# Point mutations in a minibinder against CarD

The target was CarD from Acidaminococcaceae, a transcription factor that binds RNA polymerase. The sequence used may cover only one domain of the protein.

Target sequence: MFAIGDKVVYPMHGAGIIEEIEERNLDGNIVEYFILQMLLGDMKVMIPKGNVERVGVRHIVDKKILTKVESVLKDRPENIMKTITWNRRFNMYLDKMKSGDIFEVADVVRTLAVQEDTKKLSTGERRLLNTAKQILLSEVMLVRSCDGPNSEAWLMKFFG

The site combined a largely helical surface with neighbouring strands and loops, and the binder was an 83-residue miniprotein.

Starting binder sequence: MSSEKEDEEKLLKELAALALIIFVAIMEGRIVNFKNLPPKYRSEENQKKYIRIIRKYAEKYPDYELVIKDGNVYVVKKSKSEQ

Computed backbone of the complex, before any changes:
Amino acid sequence: MFAIGDKVVYPMHGAGIIEEIEERNLDGNIVEYFILQMLLGDMKVMIPKGNVERVGVRHIVDKKILTKVESVLKDRPENIMKTITWNRRFNMYLDKMKSGDIFEVADVVRTLAVQEDTKKLSTGERRLLNTAKQILLSEVMLVRSCDGPNSEAWLMKFFG
Amino acid sequence: MSSEKEDEEKLLKELAALALIIFVAIMEGRIVNFKNLPPKYRSEENQKKYIRIIRKYAEKYPDYELVIKDGNVYVVKKSKSEQ
């Protein structure tokens, strides 16, 4: 299913590469772990091999899927979110980011970036936008085999 | 802009993202230990930055108290019987 060298996404953490498999002795049992090197923050994450699907780890999307992601980023739906409280909107954005679905993460980026064009974002909104961008762009970097600045330039094409 | 300014800006954005990731984890009932973060985030200065951000998120949930003890970060639910 997953092997060393695979480019993967860990929901909420973004994209990374499986660098190693380690064995640990836990309570007398040998447990194998994947060691993921995440792009976001240069973090290493250990996931027991038996838990990888349960925690929602997936392979990065195919390059053709990015064309569909671009459609989400270009979409400008009618004004619909004005009456929802910040706490409810915050949880809705987090749920989308926690899903691990590239289209849901792109939707968060689009929604907050479009809002920023029309009015000032609060500190909390700016932090959510920043995080959602980093998650999305970490996957884009691996799919397109490009660096951070190139991925940001790619994203900026859809805004402004 | 110098590459040092760009590196510092990148680090600050990464700290903010990590703070949200940690906040999501502790609200799901997990305990996060600062010693398990990469070395670049372990300085007292950097810990203060993302702890401040985590506290801001935690303020939205007044039924919970943020606890930081021995490098561990988690939340506990406040008792209503104490009011």

In the starting design, binder helix 1 laid A17, L18, L20, I21 and V24 against a mostly nonpolar surface that included target M12, L40, M43, F90, L94 and T131. A binder loop met target G41, D42 and M43, while helix 2 reached target W86, F90 and R127.

All structures and binding outcomes here were predicted by computer, and none was measured. Each variant was compared with the incumbent, meaning the best design up to that point.

## P to L at position 38

Changing P to L at position 38 was predicted to be severely damaging. This binder loop proline had rested against target M43, and with leucine the binder could not be placed reliably on the target. Leucine is also nonpolar, so the missing property may have been proline's compact shape or its restraint on the backbone.

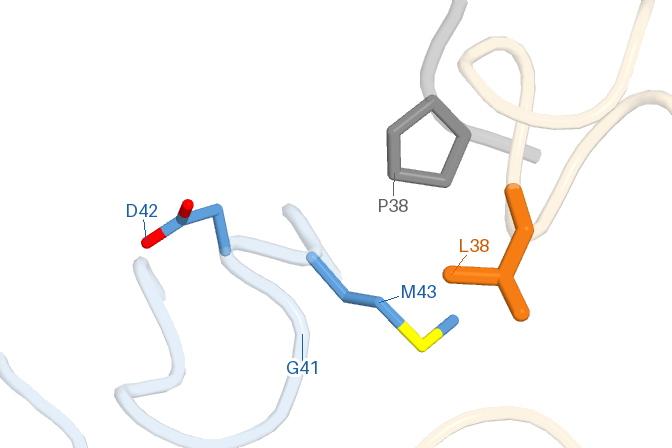
P to L at binder position 38, with the variant laid onto the earlier pose, the old side chain gray, the new one orange, and target G41, D42 and M43 blue. Here and below, any dashes link polar atoms that lie close in one sampled model; a bond that most other predictions lack is treated as absent in the text.

## A to D at position 16

Computed binding went up with A to D at position 16, and this variant became the incumbent. The alanine, on helix 1, had only grazed target N130 and T131. Aspartate lay against target R127 and formed a salt bridge with it, so the gain probably came from giving that positive charge a partner.

Elsewhere, binder I21 picked up target L40 and binder L37 picked up target M43, while binder Y41 lost its hydrogen bond to the backbone of target G41.

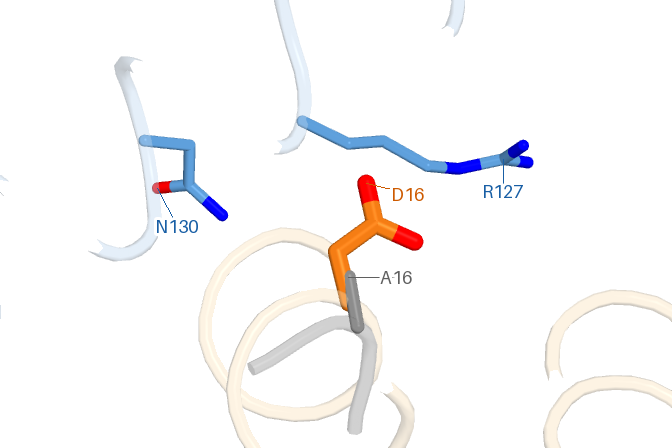
A to D at binder position 16, with target R127 and N130.

## K to G at position 13

The mutation K to G at position 13 was predicted to be damaging. This helix 1 lysine had packed against target N130 and made backbone hydrogen bonds to target N130 and Q134, whereas glycine kept only a faint contact with Q134. Glycine has no side chain to pack and tends to loosen helices, which could explain why even the backbone interactions suffered.

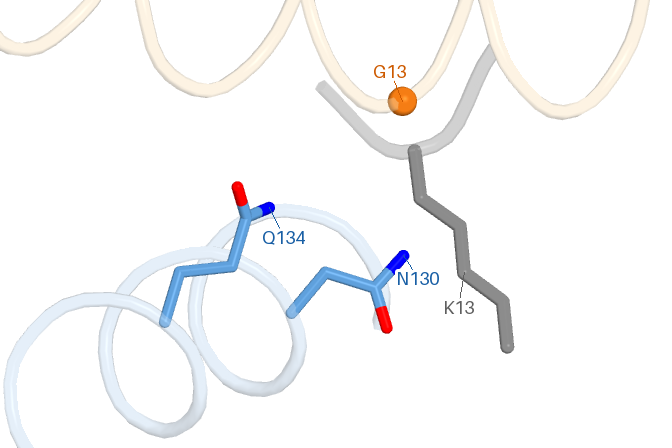
K to G at binder position 13, with target N130 and Q134.

## R to L at position 30

With R to L at position 30, computed binding went down sharply. The arginine sat in a binder loop and merely brushed target Y10 and H13, yet the leucine variant gave no trustworthy model of the complex. Such light contacts did not explain so large a loss.

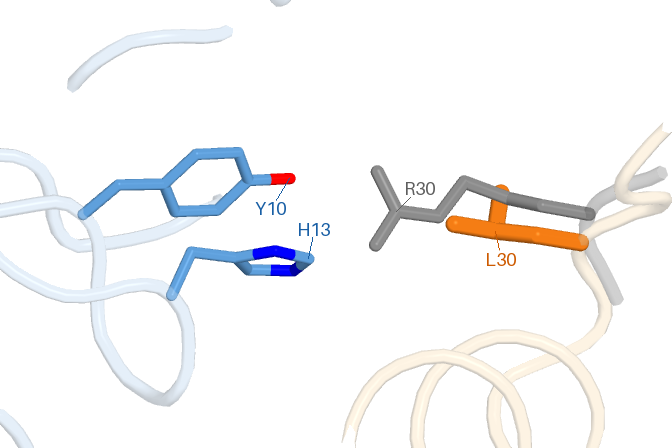
R to L at binder position 30, with target Y10 and H13.

## K to H at position 40

A large drop in computed binding followed K to H at position 40. The lysine had reached from the binder loop to form a salt bridge with target D42, but histidine held no consistent contact with the target. Being shorter and mostly uncharged at neutral pH, it was probably a poor partner for the carboxylate.

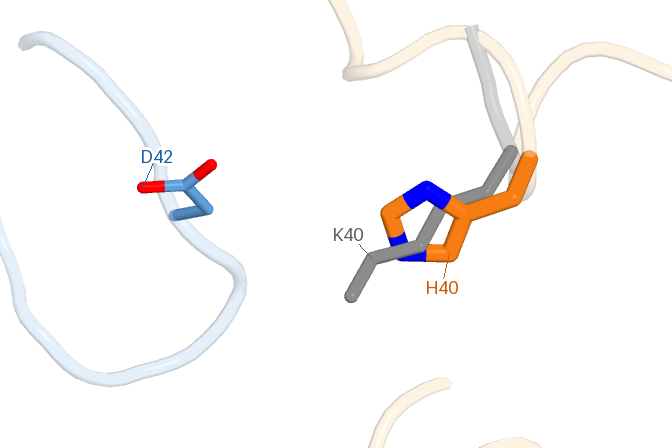
K to H at binder position 40, with target D42.

## K to M at position 40

Changing K to M at position 40 was also predicted to be highly damaging. The mutation removed the charge that had paired with target D42, and the binder's placement became uncertain. Methionine roughly preserves lysine's length and flexibility, so this result and the histidine one together suggested that the positive charge was what mattered.

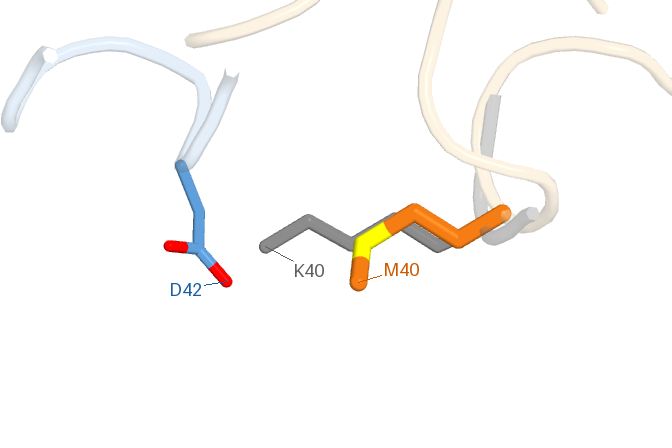
K to M at binder position 40, with target D42.

## A to S at position 17

Computed binding went down with A to S at position 17. The helix 1 alanine had nestled against target L40 and T131. Serine stayed on T131 and hydrogen bonded to it and to target Q134, but gave up L40. Binder K13 also lost its backbone hydrogen bond to target N130, and binder E28 its salt bridge with target K98.

A hydroxyl must shed water to enter an interface, and the new hydrogen bonds may not have repaid that cost along with the lost contacts.

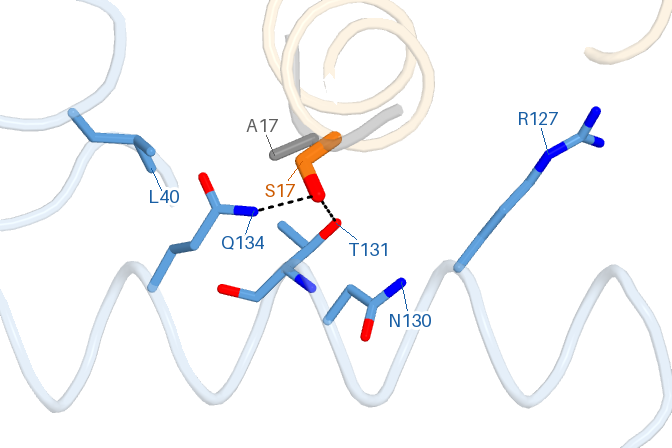
A to S at binder position 17, with target L40, R127, N130, T131 and Q134.

## L to Y at position 37

The variant with L to Y at position 37 had lower computed binding. Both residues packed from the binder loop onto target M43, so the contacts offered no clear cause. The larger, stiffer ring may simply have fitted less well.

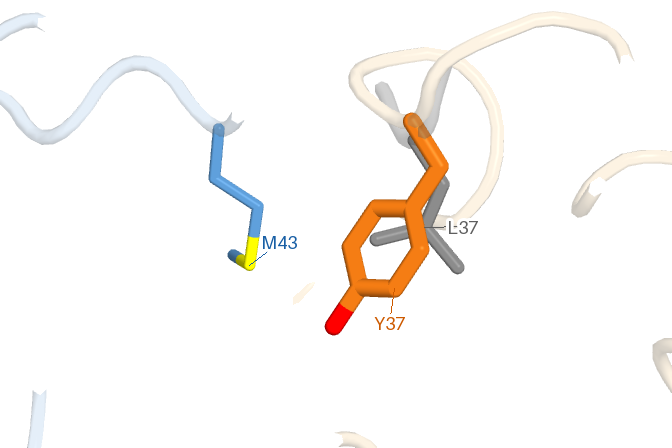
L to Y at binder position 37, with target M43.

## K to M at position 60

Changing K to M at position 60 was predicted to be strongly advantageous, and M60 joined D16 in the incumbent. Just before this mutation, the helix 2 lysine lay against target F90. Methionine covered both target N87 and F90, and binder L20 also came into contact with F90.

A flexible, uncharged side chain probably suited this aromatic patch because it could pack closely without pulling a charge out of water. The same substitution had done the opposite at binder position 40, where lysine had an acidic partner.

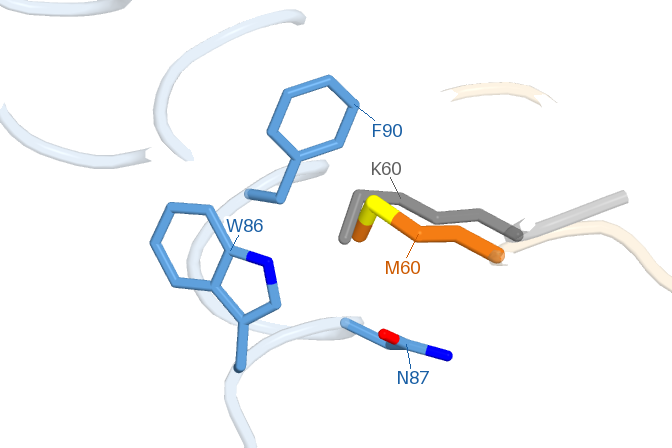
K to M at binder position 60, with target W86, N87 and F90.

## K to E at position 56

Computed binding went up with K to E at position 56. The lysine, on helix 2, had made no lasting contact with the target, whereas glutamate formed a salt bridge with target R127. Reversing the charge plausibly replaced a mild repulsion with an attraction. The incumbent now carried D16, E56 and M60.

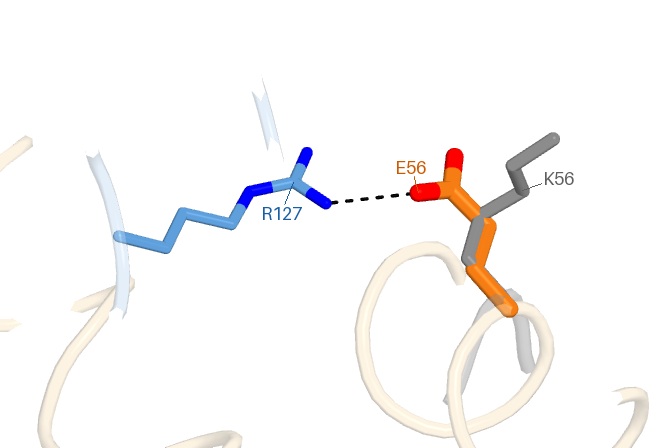
K to E at binder position 56, with target R127.

## L to V at position 18

The mutation L to V at position 18 was predicted to be tolerated, but brought no gain and was not kept. Valine still reached target M43 from helix 1, as leucine had, so a smaller nonpolar side chain seemed sufficient. Binder K40 gained packing against target D42, while binder D16 lost both its packing and its salt bridge with target R127.

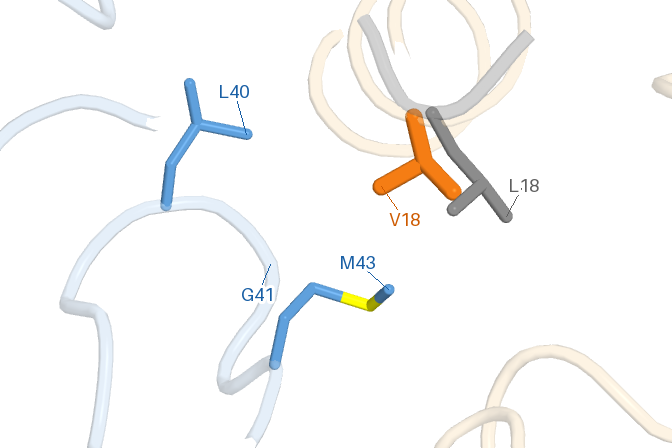
L to V at binder position 18, with target L40, G41 and M43.

## L to M at position 20

Computed binding held roughly level with L to M at position 20, and the incumbent stayed. From helix 1, leucine had touched target M12, F90, L94 and T131. Methionine exchanged F90 for target R127 and L128 and kept the rest. Binder D16 lost its salt bridge with target R127, and binder A17 its contact with target L40. This broad surface apparently accepted either nonpolar shape.

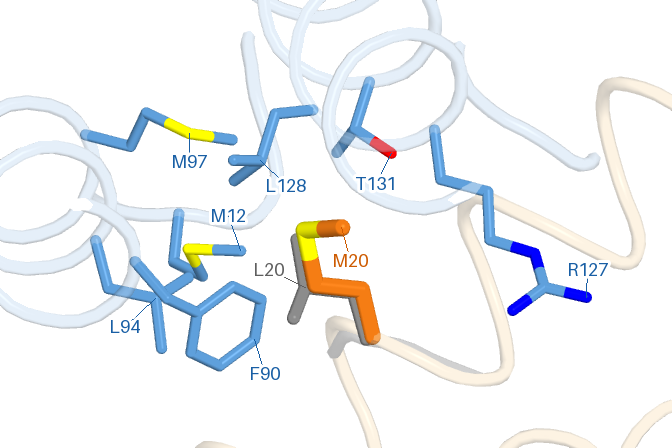
L to M at binder position 20, with target M12, F90, L94, M97, R127, L128 and T131.

## R to K at position 30

Changing R to K at position 30 was predicted to be tolerated, without displacing the incumbent. Arginine had lightly touched target Y10 and H13, and lysine skimmed only Y10. Set beside the leucine result, this hinted that the loop position needed a positive or at least polar residue.

The salt bridge from binder D16 to target R127 again disappeared at no evident cost, perhaps because binder E56 could now pair with that arginine.

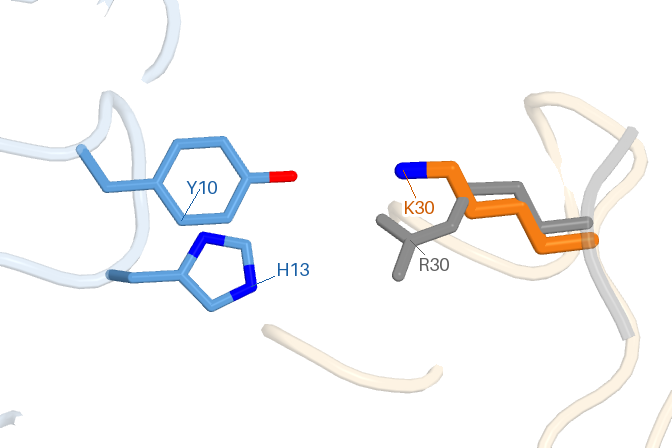
R to K at binder position 30, with target Y10 and H13.

## P to Q at position 38

With P to Q at position 38, computed binding went down. Glutamine left proline's partner, target M43, to lie against target D42 and hydrogen bond to its backbone. Binder L18 and L37 also came away from M43, and binder K40 lost its salt bridge with D42. A new salt bridge between binder D16 and target R126 evidently did not compensate. Both replacements for this proline were consistent with a role in holding the loop in shape.

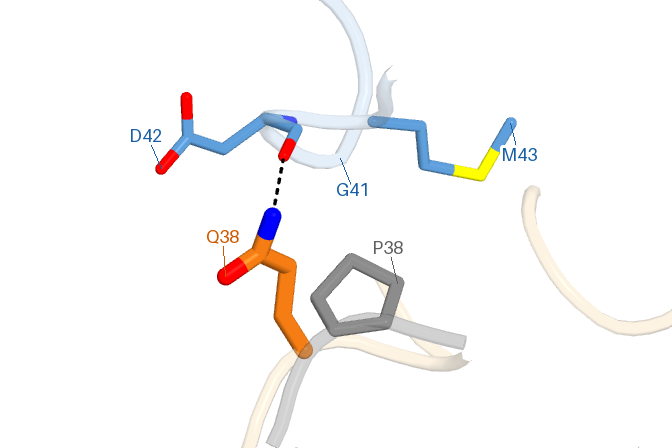
P to Q at binder position 38, with target G41, D42 and M43.

## A to Y at position 17

The mutation A to Y at position 17 left computed binding about unchanged, so alanine was retained. Tyrosine preserved the packing on target L40 and T131, reached target H13 and hydrogen bonded to its backbone, while binder L37 lost target M43. The position therefore had room for a large residue. Tyrosine may have fared better than serine because it kept the nonpolar contact with L40.

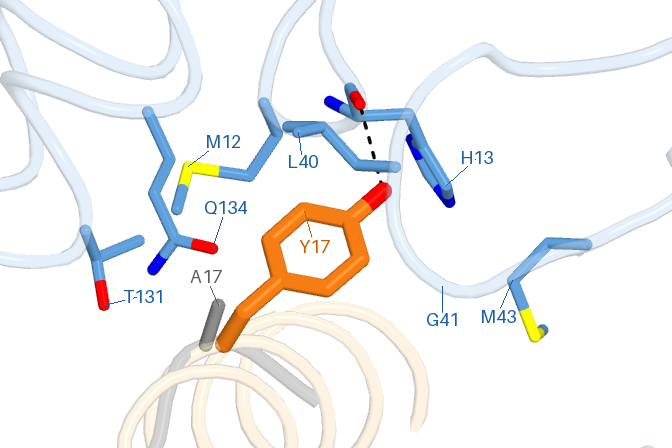
A to Y at binder position 17, with target M12, H13, L40, G41, M43, T131 and Q134.

## V to D at position 24

Changing V to D at position 24 was predicted to be damaging. The helix 1 valine had sat against target M12, L94 and K98. Aspartate formed a salt bridge with K98 but abandoned the nonpolar partners, and placing a charge beside them probably cost more than the pairing returned.

Other contacts shifted too. Binder D16 and K40 gained hydrogen bonds to target N130 and the target G41 backbone respectively, and binder L20 reached target M97. Packing was lost between binder L37 and target M43, and between binder Y41 and target G41.

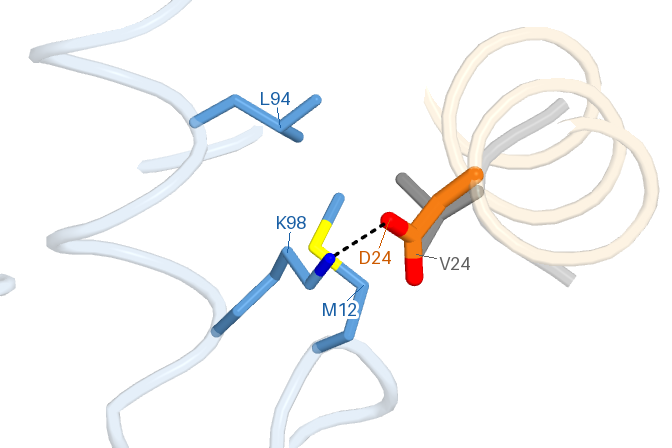
V to D at binder position 24, with target M12, L94 and K98.

## K to G at position 13, alongside E56 and M60

Computed binding went down again when K to G at position 13 was made in the updated incumbent. Glycine kept the backbone hydrogen bond to target Q134 this time, but lost lysine's packing and hydrogen bond with target N130. Binder D16 gained its own hydrogen bond to N130, which apparently was no substitute.

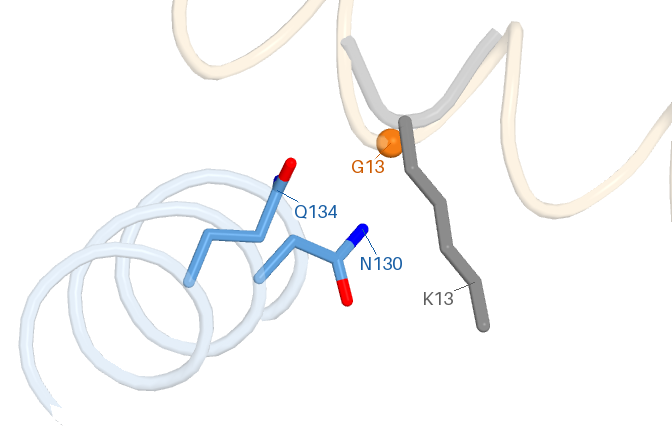
K to G at binder position 13, shown with target N130 and Q134.

## The best design and what the predictions favored

The best design carried A to D at position 16, K to E at position 56 and K to M at position 60. Its computed binding was far above that of the start, and its interface was modelled with confidence.

Final binder sequence: MSSEKEDEEKLLKELDALALIIFVAIMEGRIVNFKNLPPKYRSEENQKKYIRIIREYAEMYPDYELVIKDGNVYVVKKSKSEQ

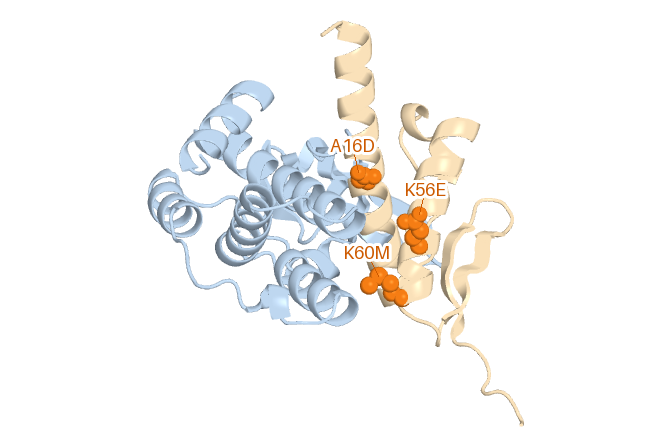
The whole final complex, with the target pale blue, the binder pale orange and the side chains that differ from the start as orange spheres.

The predictions favored a nonpolar face on binder helix 1, formed by A17, L18, L20, I21 and V24, with room for tyrosine at 17, valine at 18 or methionine at 20. On helix 2 they preferred methionine to lysine at 60, where it lay against target W86, N87 and F90 in the final model.

Around that core they favored complementary charges, with acidic residues at binder 16 and 56 for target R127 and lysine at binder 40 for target D42. They also favored keeping binder K13 beside target N130, binder L37 and P38 against target M43, and arginine or lysine at binder 30.

The changes to avoid in the binder, on these predictions, were glycine at 13, serine at 17, aspartate at 24, tyrosine at 37, replacement of the proline at 38, and loss of the positive charge at 30 or 40. New polar contacts tended to raise computed binding when they were added beside the nonpolar packing, and to lower it when they displaced that packing.